Q: What is the target, and where does the binder sit?

A: It is a bacterial methylated-DNA--protein-cysteine methyltransferase, a DNA repair protein. The site spans its last helix and tail, an early loop and part of another helix. Every structure and binding outcome here is predicted rather than measured.

Q: Here is the target: MFRSKKIQTPLGEMLAIKSEKGLCMLEFFDGKSTEKQLKEIENLGEILEKDDEILNRLETELNNYFKGNLKEFTIPLDLIGTDFQKKVWNELIKIPFGETRSYKDQSIAVGDLLAIRAVANANGKNKIAIVVPCHRVIGSDGSLTGYAGGKKRKQFLLELESKQLNLF

And the starting nanobody, numbered sequentially: DVQLQASGGGSVQAGGSLRLSCVASQNFTIDWMAGWYRQVPGSQRERVALILRDHTVYAGSVEGRFTISRDNAKNSIYLQMNNLKPEDSAVYYCRALDDNSYWGQGTQVTVSS

Predicted structure:
């Protein structure tokens, strides 16, 4: 059983979906992967748009995040994917608010420097935007490619999180 | 090619007000993200305020005293600075982000005790 909520943000409307275990999807409605990811969850069970305490708490935390007032989300997560994907996504969660990693450094943190392409692919398949902070991984030259919500959204998220000028 | 023209700096006594302006050249429209930054010599530029459409974000040190705004008709952003403190003395830079990052030249703000 899944529950969903539409959440308005300064970056556009997002679809949030939780399982009994926690948040499993948070994506922009116009994101490149959103329809595919929604279908993946629909194949696992029925999704109901209903009031839910966790999804309401997520909306509150997102509102505080976009004001620059929230550094860490407390929402329980249900990471749905392969074991390798979960390993990558758990390393993303460790990147603090206001910090970034290169794709190379993310691969080192995952423990497999030679798997940079596989790590980048798993990074891009993250279903939980913002809360699992794939936007905090950037190119070694500071480039902002590879974000499902688009470069402009990635720019904003990084700028929101930085109090000082970054090299990007 | 793209130019941002910042103005409105000056000297004021503590408690005073200033209004900074930043106008984009006609070959560019500020329609996504823009902001004000400041720099004290020897330090990195720090973000003071950010605006995305109608959404605004402020540094904690200026919240409640400074207001960023946008005038689409004039292709401009502003920073209204009230209750100025000596710690607000810096060179202020405007920035617009689209596919690229564009900076205005600095405008000096000096707040005396």
């Amino acid at each position: 059983m899944f529950r969903s909520k539409k959440i308005q943000t300064p970056l556009g409307e997002m679809l949030a979906i939780k399982s009994e275990k926690g948040l499993c999807m948070l994506e922009f409605f116009d994101g490149k992967s959103t329809e595919k990811q929604l279908k993946e969850i629909e194949n696992l069970g029925e999704i109901l748009e209903k009031d839910d305490e966790i999804l309401n708490r997520l909306e509150t935390e997102l509102n505080n995040y976009f004001k620059g007032n929230l550094k860490e989300f407390t929402i329980p997560l249900d990471l749905i994917g392969t074991d390798f994907q979960k390993k990558v996504w758990n390393e993303l969660i460790k990147i603090p608010f206001g910090e970034t990693r290169s794709y190379k450094d993310q691969s080192i943190a995952v423990g497999d420097l030679l798997a940079i392409r596989a790590v980048a692919n798993a990074n891009g398949k993250n279903k939980i935007a913002i809360v699992v902070p794939c936007h905090r991984v950037i190119g070694s030259d500071g480039s902002l490619t590879g974000y499902a919500g688009g470069k402009k959204r990635k720019q904003f998220l990084l700028e929101l999180e930085s109090k000082q000028l970054n090299l990007f | 090619d793209v130019q941002l023209q910042a103005s409105g700096g000056g000297s004021v006594q503590a408690g005073g007000s200033l209004r900074l302006s930043c106008v984009a050249s006609q070959n560019f429209t500020i329609d996504w993200m823009a902001g004000w930054y400041r720099q004290v010599p020897g330090s990195q530029r720090e973000r003071v305020a950010l605006i995305l459409r109608d959404h605004t974000v402020y540094a904690g040190s200026v919240e409640g005293r400074f207001t960023i705004s946008r005038d689409n008709a004039k292709n401009s952003i502003y920073l209204q600075m009230n209750n100025l403190k000596p710690e607000d003395s810096a060179v202020y830079y405007c920035r617009a982000l689209d596919d690229n990052s564009y900076w205005g030249q600095g405008t000096q703000v000096t707040v005396s005790s």

What happens with binder changes Leu50 to Ser and Arg95 to Tyr?

A: They are predicted to be severely damaging. Leu50 in CDR2 lies against target Phe156 and Glu159, and Arg95 in CDR3 forms a salt bridge with that glutamate. The mutant has no reliable pose, perhaps because it sheds both nonpolar bulk and a complementary charge.

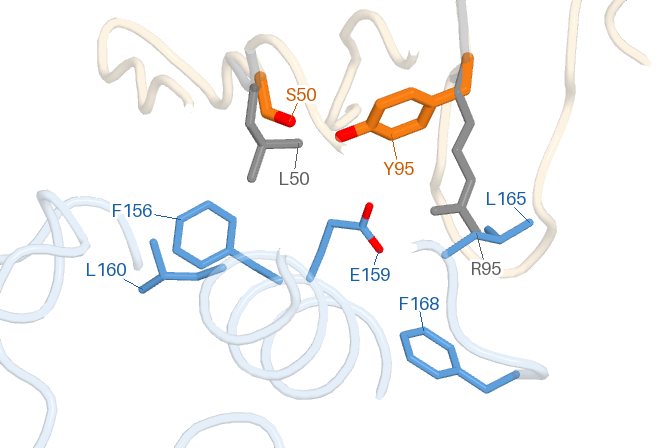
Leu50 to Ser and Arg95 to Tyr, with old side chains gray, new ones orange, and target residues including Phe156 and Glu159 blue. Throughout, dashed lines are the polar contacts of just the one model drawn; some don't hold up in repeat predictions, and the text doesn't count them.

Q: And Leu52 to Asp, Leu97 to Met and Asp99 to Ser?

A: This mutant comes out far behind in the prediction, with its placement uncertain. Leu52 in CDR2 meets target Pro10, Leu11 and Phe156, a greasy patch that probably disfavors a carboxylate. The CDR3 changes, beside target Gln155 and Lys151, may also contribute.

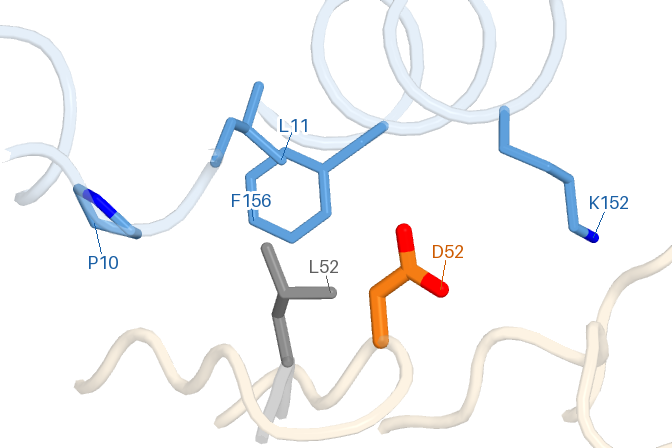
Leu52 to Asp near target Pro10, Leu11 and Phe156.

Q: What about Arg95 to His, Leu97 to Trp and Ser101 to Ile?

A: The set is predicted to be beneficial and gives the current lead. His95 replaces the salt bridge to target Glu159 with a hydrogen bond and packing. Trp97 reaches target Lys152 as well as Gln155, and Ile101 finds Phe168, where serine had no steady partner. The framework also gains contacts with the target's tail. Broader packing may explain the gain.

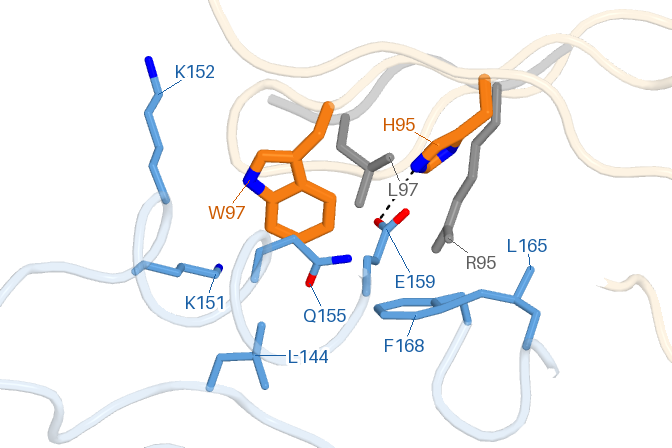
Arg95 to His and Leu97 to Trp near target Lys152, Gln155 and Glu159.

Q: Met33 to Ala, His55 to Met and Asp99 to Tyr?

A: These are predicted to be strongly deleterious, leaving no dependable pose. In the current lead, Met33 in CDR1 touches target Phe156, and His55 in CDR2 hydrogen-bonds to the target's Phe66 backbone. Alanine offers less reach, and methionine cannot supply that bond.

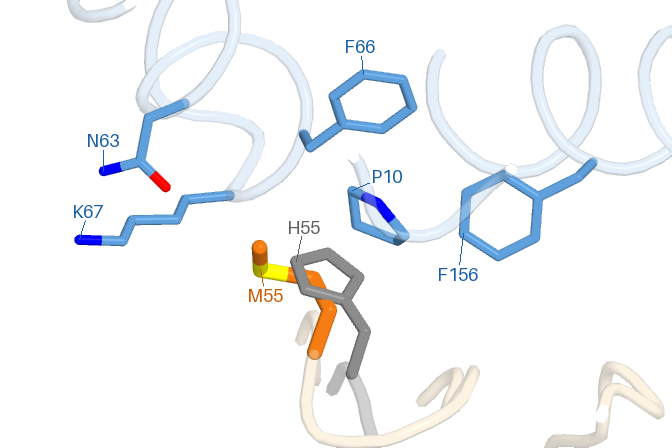
His55 to Met near target Pro10 and Phe66.

Q: How do Leu52 to Ile, Asp99 to Gly and Ile101 to His fare?

A: They fall far behind, with no convincing predicted complex. Isoleucine branches differently against the target's nonpolar patch, glycine may loosen CDR3, and histidine puts a polar ring beside target Phe168. Any could be responsible.

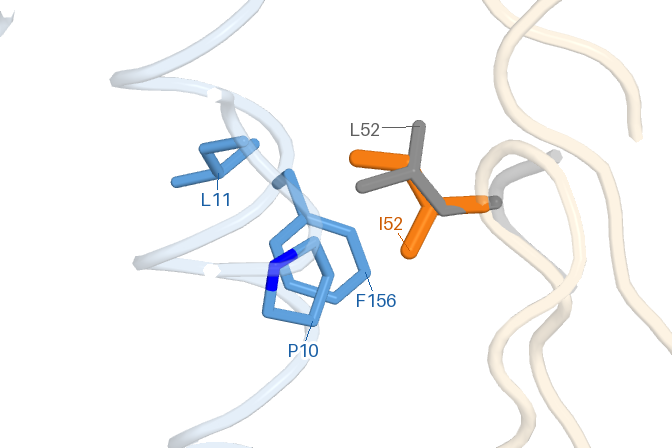
Leu52 to Ile near target Pro10, Leu11 and Phe156.

Q: Leu50 to Val, Leu52 to Trp and Arg53 to Ile?

A: The trio is predicted to be highly damaging, and its docking is unresolved. Shortening the side chain against target Glu159 while enlarging the one against Leu11 and Phe156 may spoil CDR2's fit. Arg53 only grazes target Pro10 beforehand.

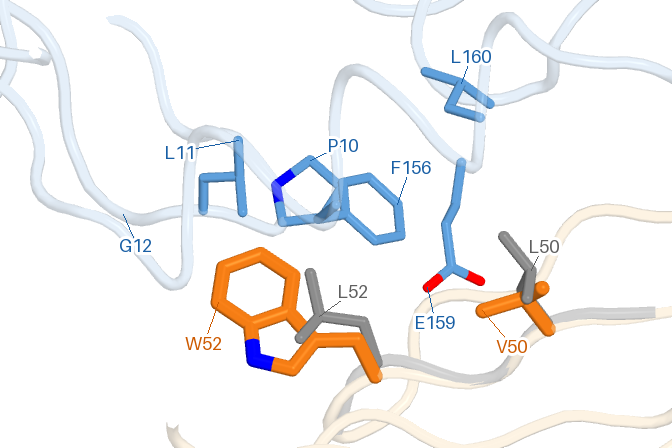
Leu50 to Val and Leu52 to Trp near target Leu11, Phe156 and Glu159.

Q: And His55 to Leu, Asp98 to Asn and Asp99 to Trp?

A: The prediction puts this mutant far behind, without a trustworthy pose. Leucine cannot make His55's hydrogen bond to target Phe66, and asparagine lacks the charge for Asp98's salt bridge to target Lys152. Their separate costs are unknown.

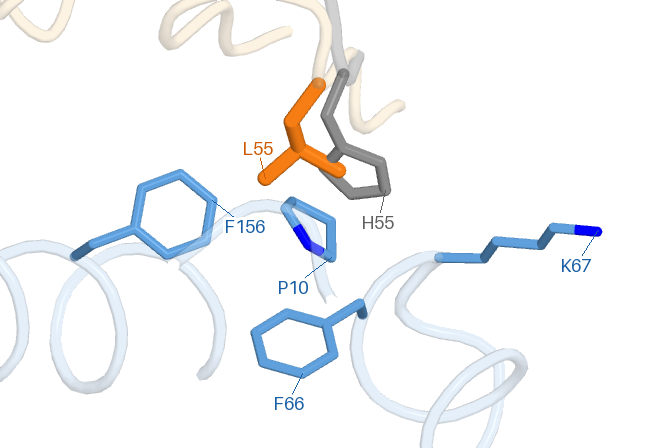
His55 to Leu near target Pro10, Phe66 and Lys67.

Q: What do Leu50 to Met and Trp97 to Tyr do?

A: They come out ahead in the prediction, and both join the current lead. Met50 keeps target Glu159 and adds Phe156, plausibly because its flexible chain adapts to the ring. Tyr97 meets target Lys152 and Gln155 just as tryptophan does, so contacts alone reveal no advantage there.

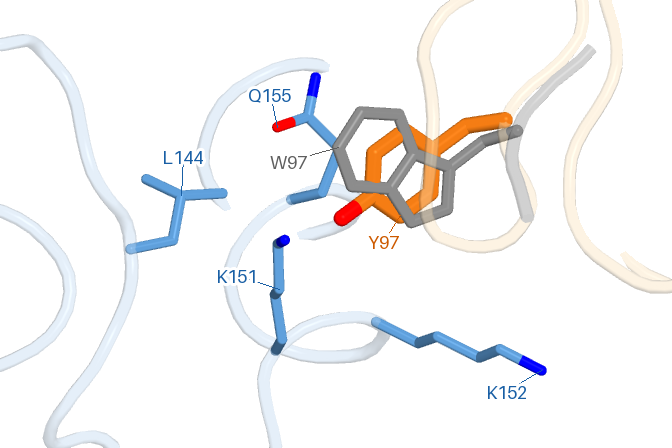
Trp97 to Tyr near target Lys152 and Gln155.

Q: Leu52 to Val, Tyr97 to Trp and Ile101 to Ser?

A: This combination is predicted to be deleterious. The shorter Val52 retains target Phe156 but loses Pro10 and Leu11, Trp97 gives up Lys152, and Ser101 drops a faint contact with Gln155. Binder Trp32 and His95 also lose hydrogen bonds, suggesting a wider shift.

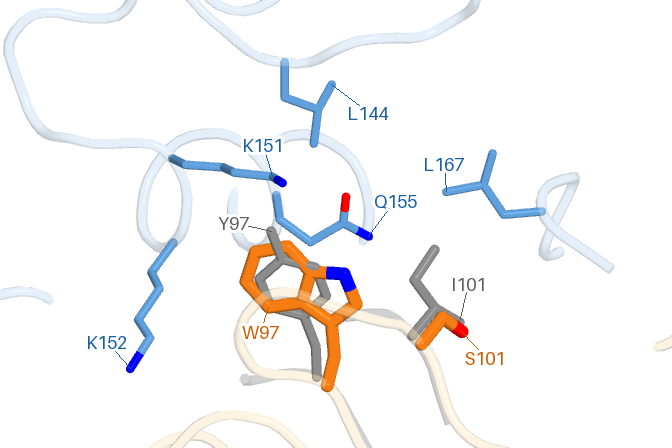
Tyr97 to Trp and Ile101 to Ser near target Lys152 and Gln155.

Q: What about just Leu52 to Val and Tyr97 to Trp?

A: That also comes out behind in the prediction, so the decline does not require Ser101. Val52 again holds only target Phe156, while Trp97 spans Lys151, Lys152 and Gln155. Touching more residues at one position does not guarantee a better design.

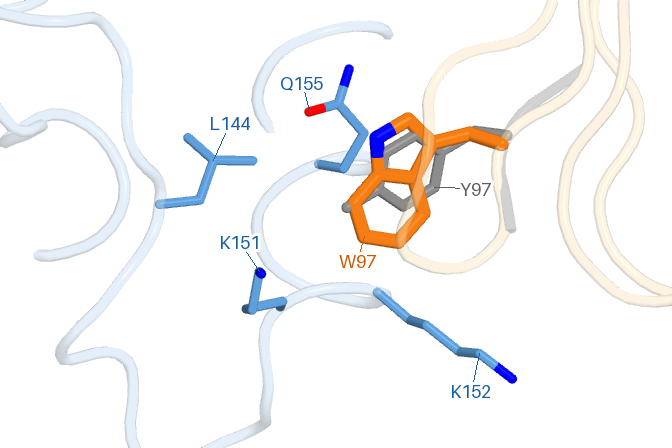
Tyr97 to Trp near target Lys151, Lys152 and Gln155.

Q: His95 to Arg, Tyr97 to Trp and Ile101 to Ser?

A: Together they are predicted to be very damaging. Arg95 restores the salt bridge to target Glu159, but Trp97 trades Lys152 for Glu159, and Ser101 has no stable partner. Binder Trp32 loses target Leu11 and Lys152, which may outweigh the charge pairing.

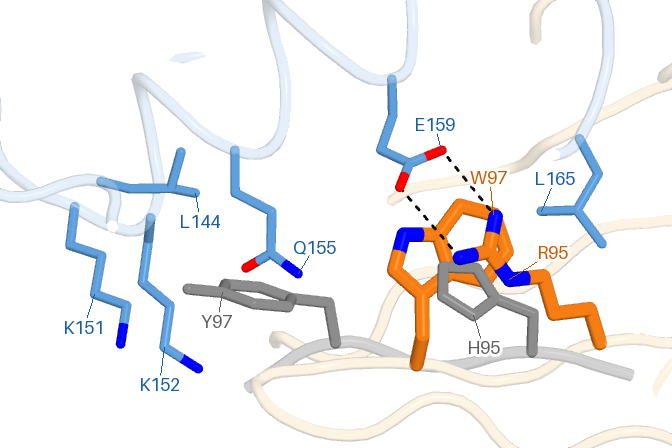
His95 to Arg and Tyr97 to Trp near target Gln155 and Glu159.

Q: And Ile30 to Phe, His95 to Arg and Tyr97 to Trp?

A: In the prediction, this mutant lands behind. Neither residue at binder position 30 engages the target steadily. Arg95 and Trp97 again meet target Glu159, while target Lys152 loses its bonds to binder Trp32 and Asp98. The two bulky residues may fit poorly together.

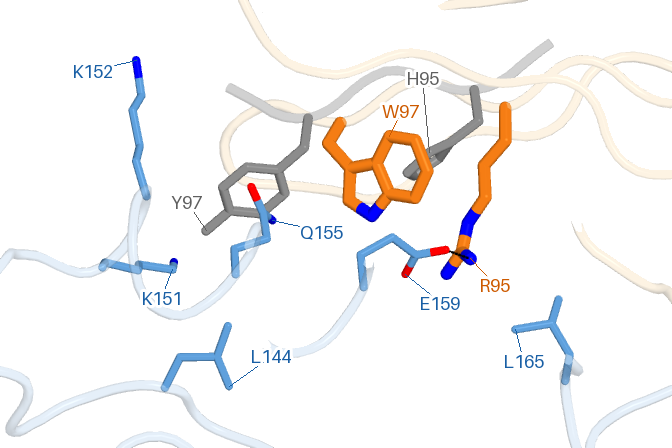
His95 to Arg and Tyr97 to Trp near target Lys152 and Glu159.

Q: Leu52 to Asp, Val57 to Ala and Asp98 to Leu?

A: They are predicted to be strongly deleterious, and no clear binding mode emerges. Possible causes are a charge facing the target's nonpolar patch, less bulk against target Leu160, and removal of the salt bridge to target Lys152.

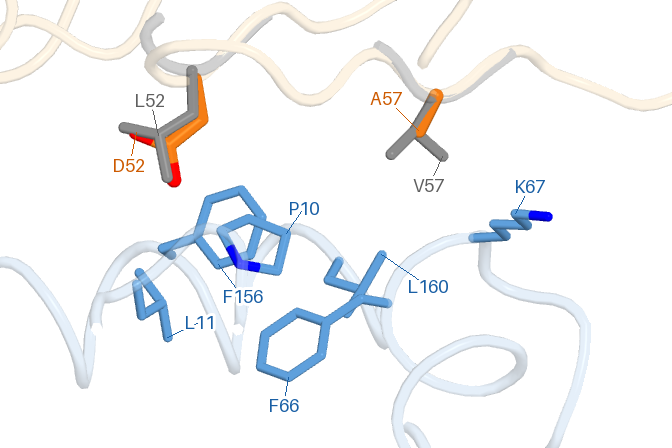
Leu52 to Asp and Val57 to Ala near target Leu11, Phe156 and Leu160.

Q: How about Leu52 to Gly and Tyr97 to Arg?

A: The pair comes out far behind, with no credible predicted pose. Glycine has no side chain to cover target Pro10, Leu11 and Phe156, and arginine may be repelled by target Lys152, against which tyrosine rests.

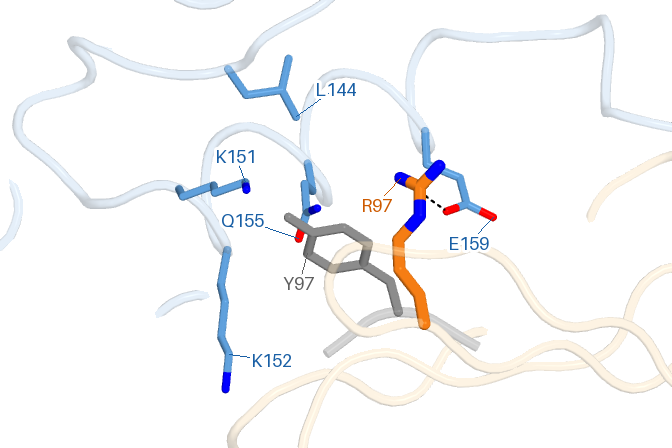
Tyr97 to Arg near target Lys151, Lys152 and Gln155.

Q: Leu52 to Ile, Arg53 to Leu and Asp99 to His?

A: These are predicted to be severely damaging, leaving the binder's position uncertain. Arg53 only brushes target Pro10, Asp99 skims Lys151 and Lys152, and isoleucine keeps position 52 nonpolar. The contacts do not explain so large a loss.

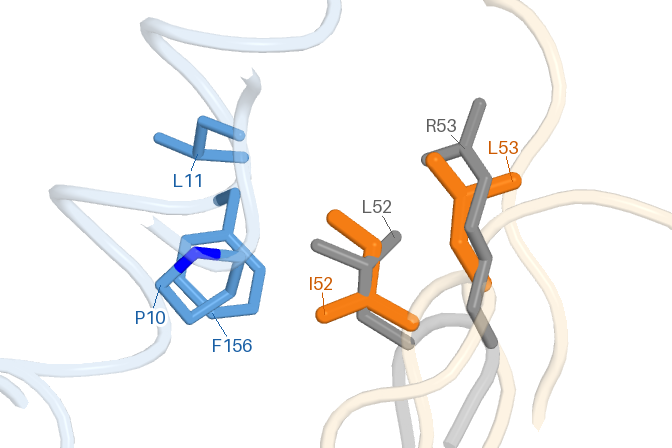
Leu52 to Ile and Arg53 to Leu near target Pro10, Leu11 and Phe156.

Q: What follows from Met50 to Leu, Leu52 to Val and Asp98 to Trp?

A: This set is predicted to be advantageous, and the mutant becomes the current lead. Leu50 keeps target Phe156 and Glu159, Val52 holds Leu11 and Phe156 without Pro10, and binder Ile101 settles against target Gln155. Trp98 forfeits the salt bridge and finds no lasting partner. That bridge appears dispensable here, but the gain has no obvious single source.

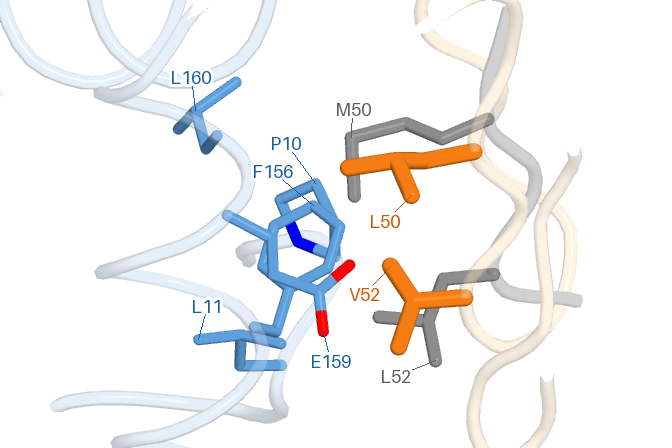
Met50 to Leu and Leu52 to Val near target Leu11, Phe156 and Glu159.

Q: Val57 to Ser, Tyr97 to Phe and Asp99 to Glu?

A: The prediction places them far behind, with no settled pose. Serine is probably a poorer partner than valine for target Leu160, and phenylalanine removes a hydroxyl from the ring lying against target Lys151, Lys152 and Gln155. Glu99's share is unclear.

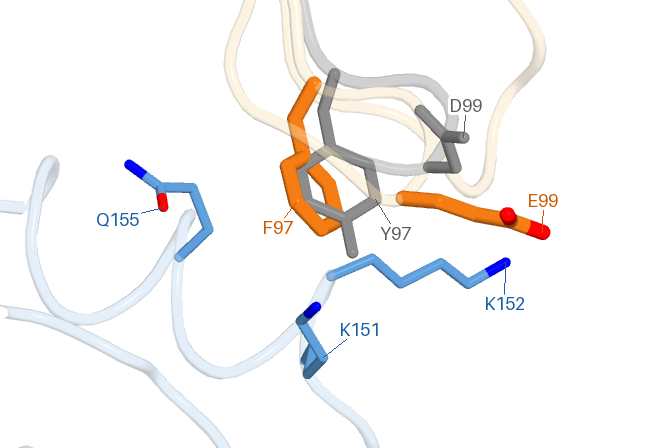
Tyr97 to Phe and Asp99 to Glu near target Lys151, Lys152 and Gln155.

Q: And Tyr97 to Trp with Ile101 to Ser?

A: That is predicted to be highly deleterious. Trp97 keeps target Gln155 but leaves both lysines for Glu159, and Ser101 loses Gln155. Binder His95 loses its hydrogen bond, while Trp32 and Val52 lose some packing, suggesting that CDR3 helps seat its neighbors.

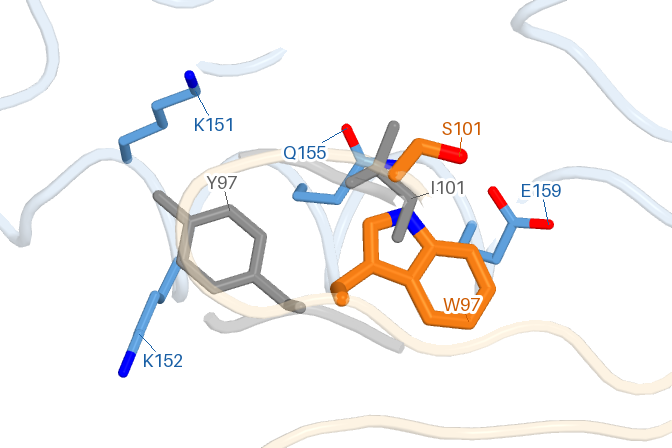
Tyr97 to Trp and Ile101 to Ser near target Lys152, Gln155 and Glu159.

Q: Which design is best overall?

A: The one carrying Leu52 to Val, Arg95 to His, Leu97 to Tyr, Asp98 to Trp and Ser101 to Ile. It comes out far ahead of the start in the prediction, with a confidently modelled interface.

Its sequence is: DVQLQASGGGSVQAGGSLRLSCVASQNFTIDWMAGWYRQVPGSQRERVALIVRDHTVYAGSVEGRFTISRDNAKNSIYLQMNNLKPEDSAVYYCHAYWDNIYWGQGTQVTVSS

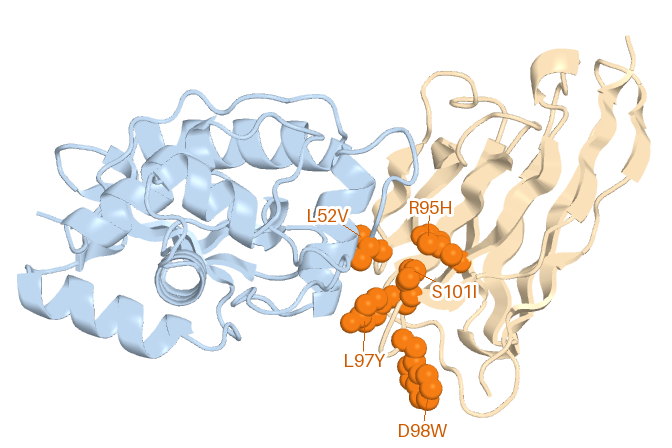
The final complex, with the target pale blue, the binder pale orange and side chains that differ from the start as orange spheres.

Q: What does this target want from a binder?

A: The predictions favor medium-sized nonpolar side chains at binder positions 50, 52 and 57, covering target Leu11, Phe156 and Leu160, with His55 bonding to the target's Phe66 backbone. Along the last helix, they favor His95 as a hydrogen-bond partner for target Glu159, Tyr97 against the lysines and Gln155, and nonpolar Ile101 alongside.

Binder Trp32 and Met33 add bulky packing on that helix. In the framework, Tyr37 bonds to target Glu159, Arg45 and Arg47 pair with the tail's backbone, and Trp103 rests on target Leu165.

The predictions disfavor mutants with Asp, Gly, Ile or Trp at 52, replacements for His55 or Tyr97, or smaller residues at 50 or 57. Every mutant altering Asp99 also falls far behind, despite its light contact. Because the changes come in groups, these preferences are inferences from combinations.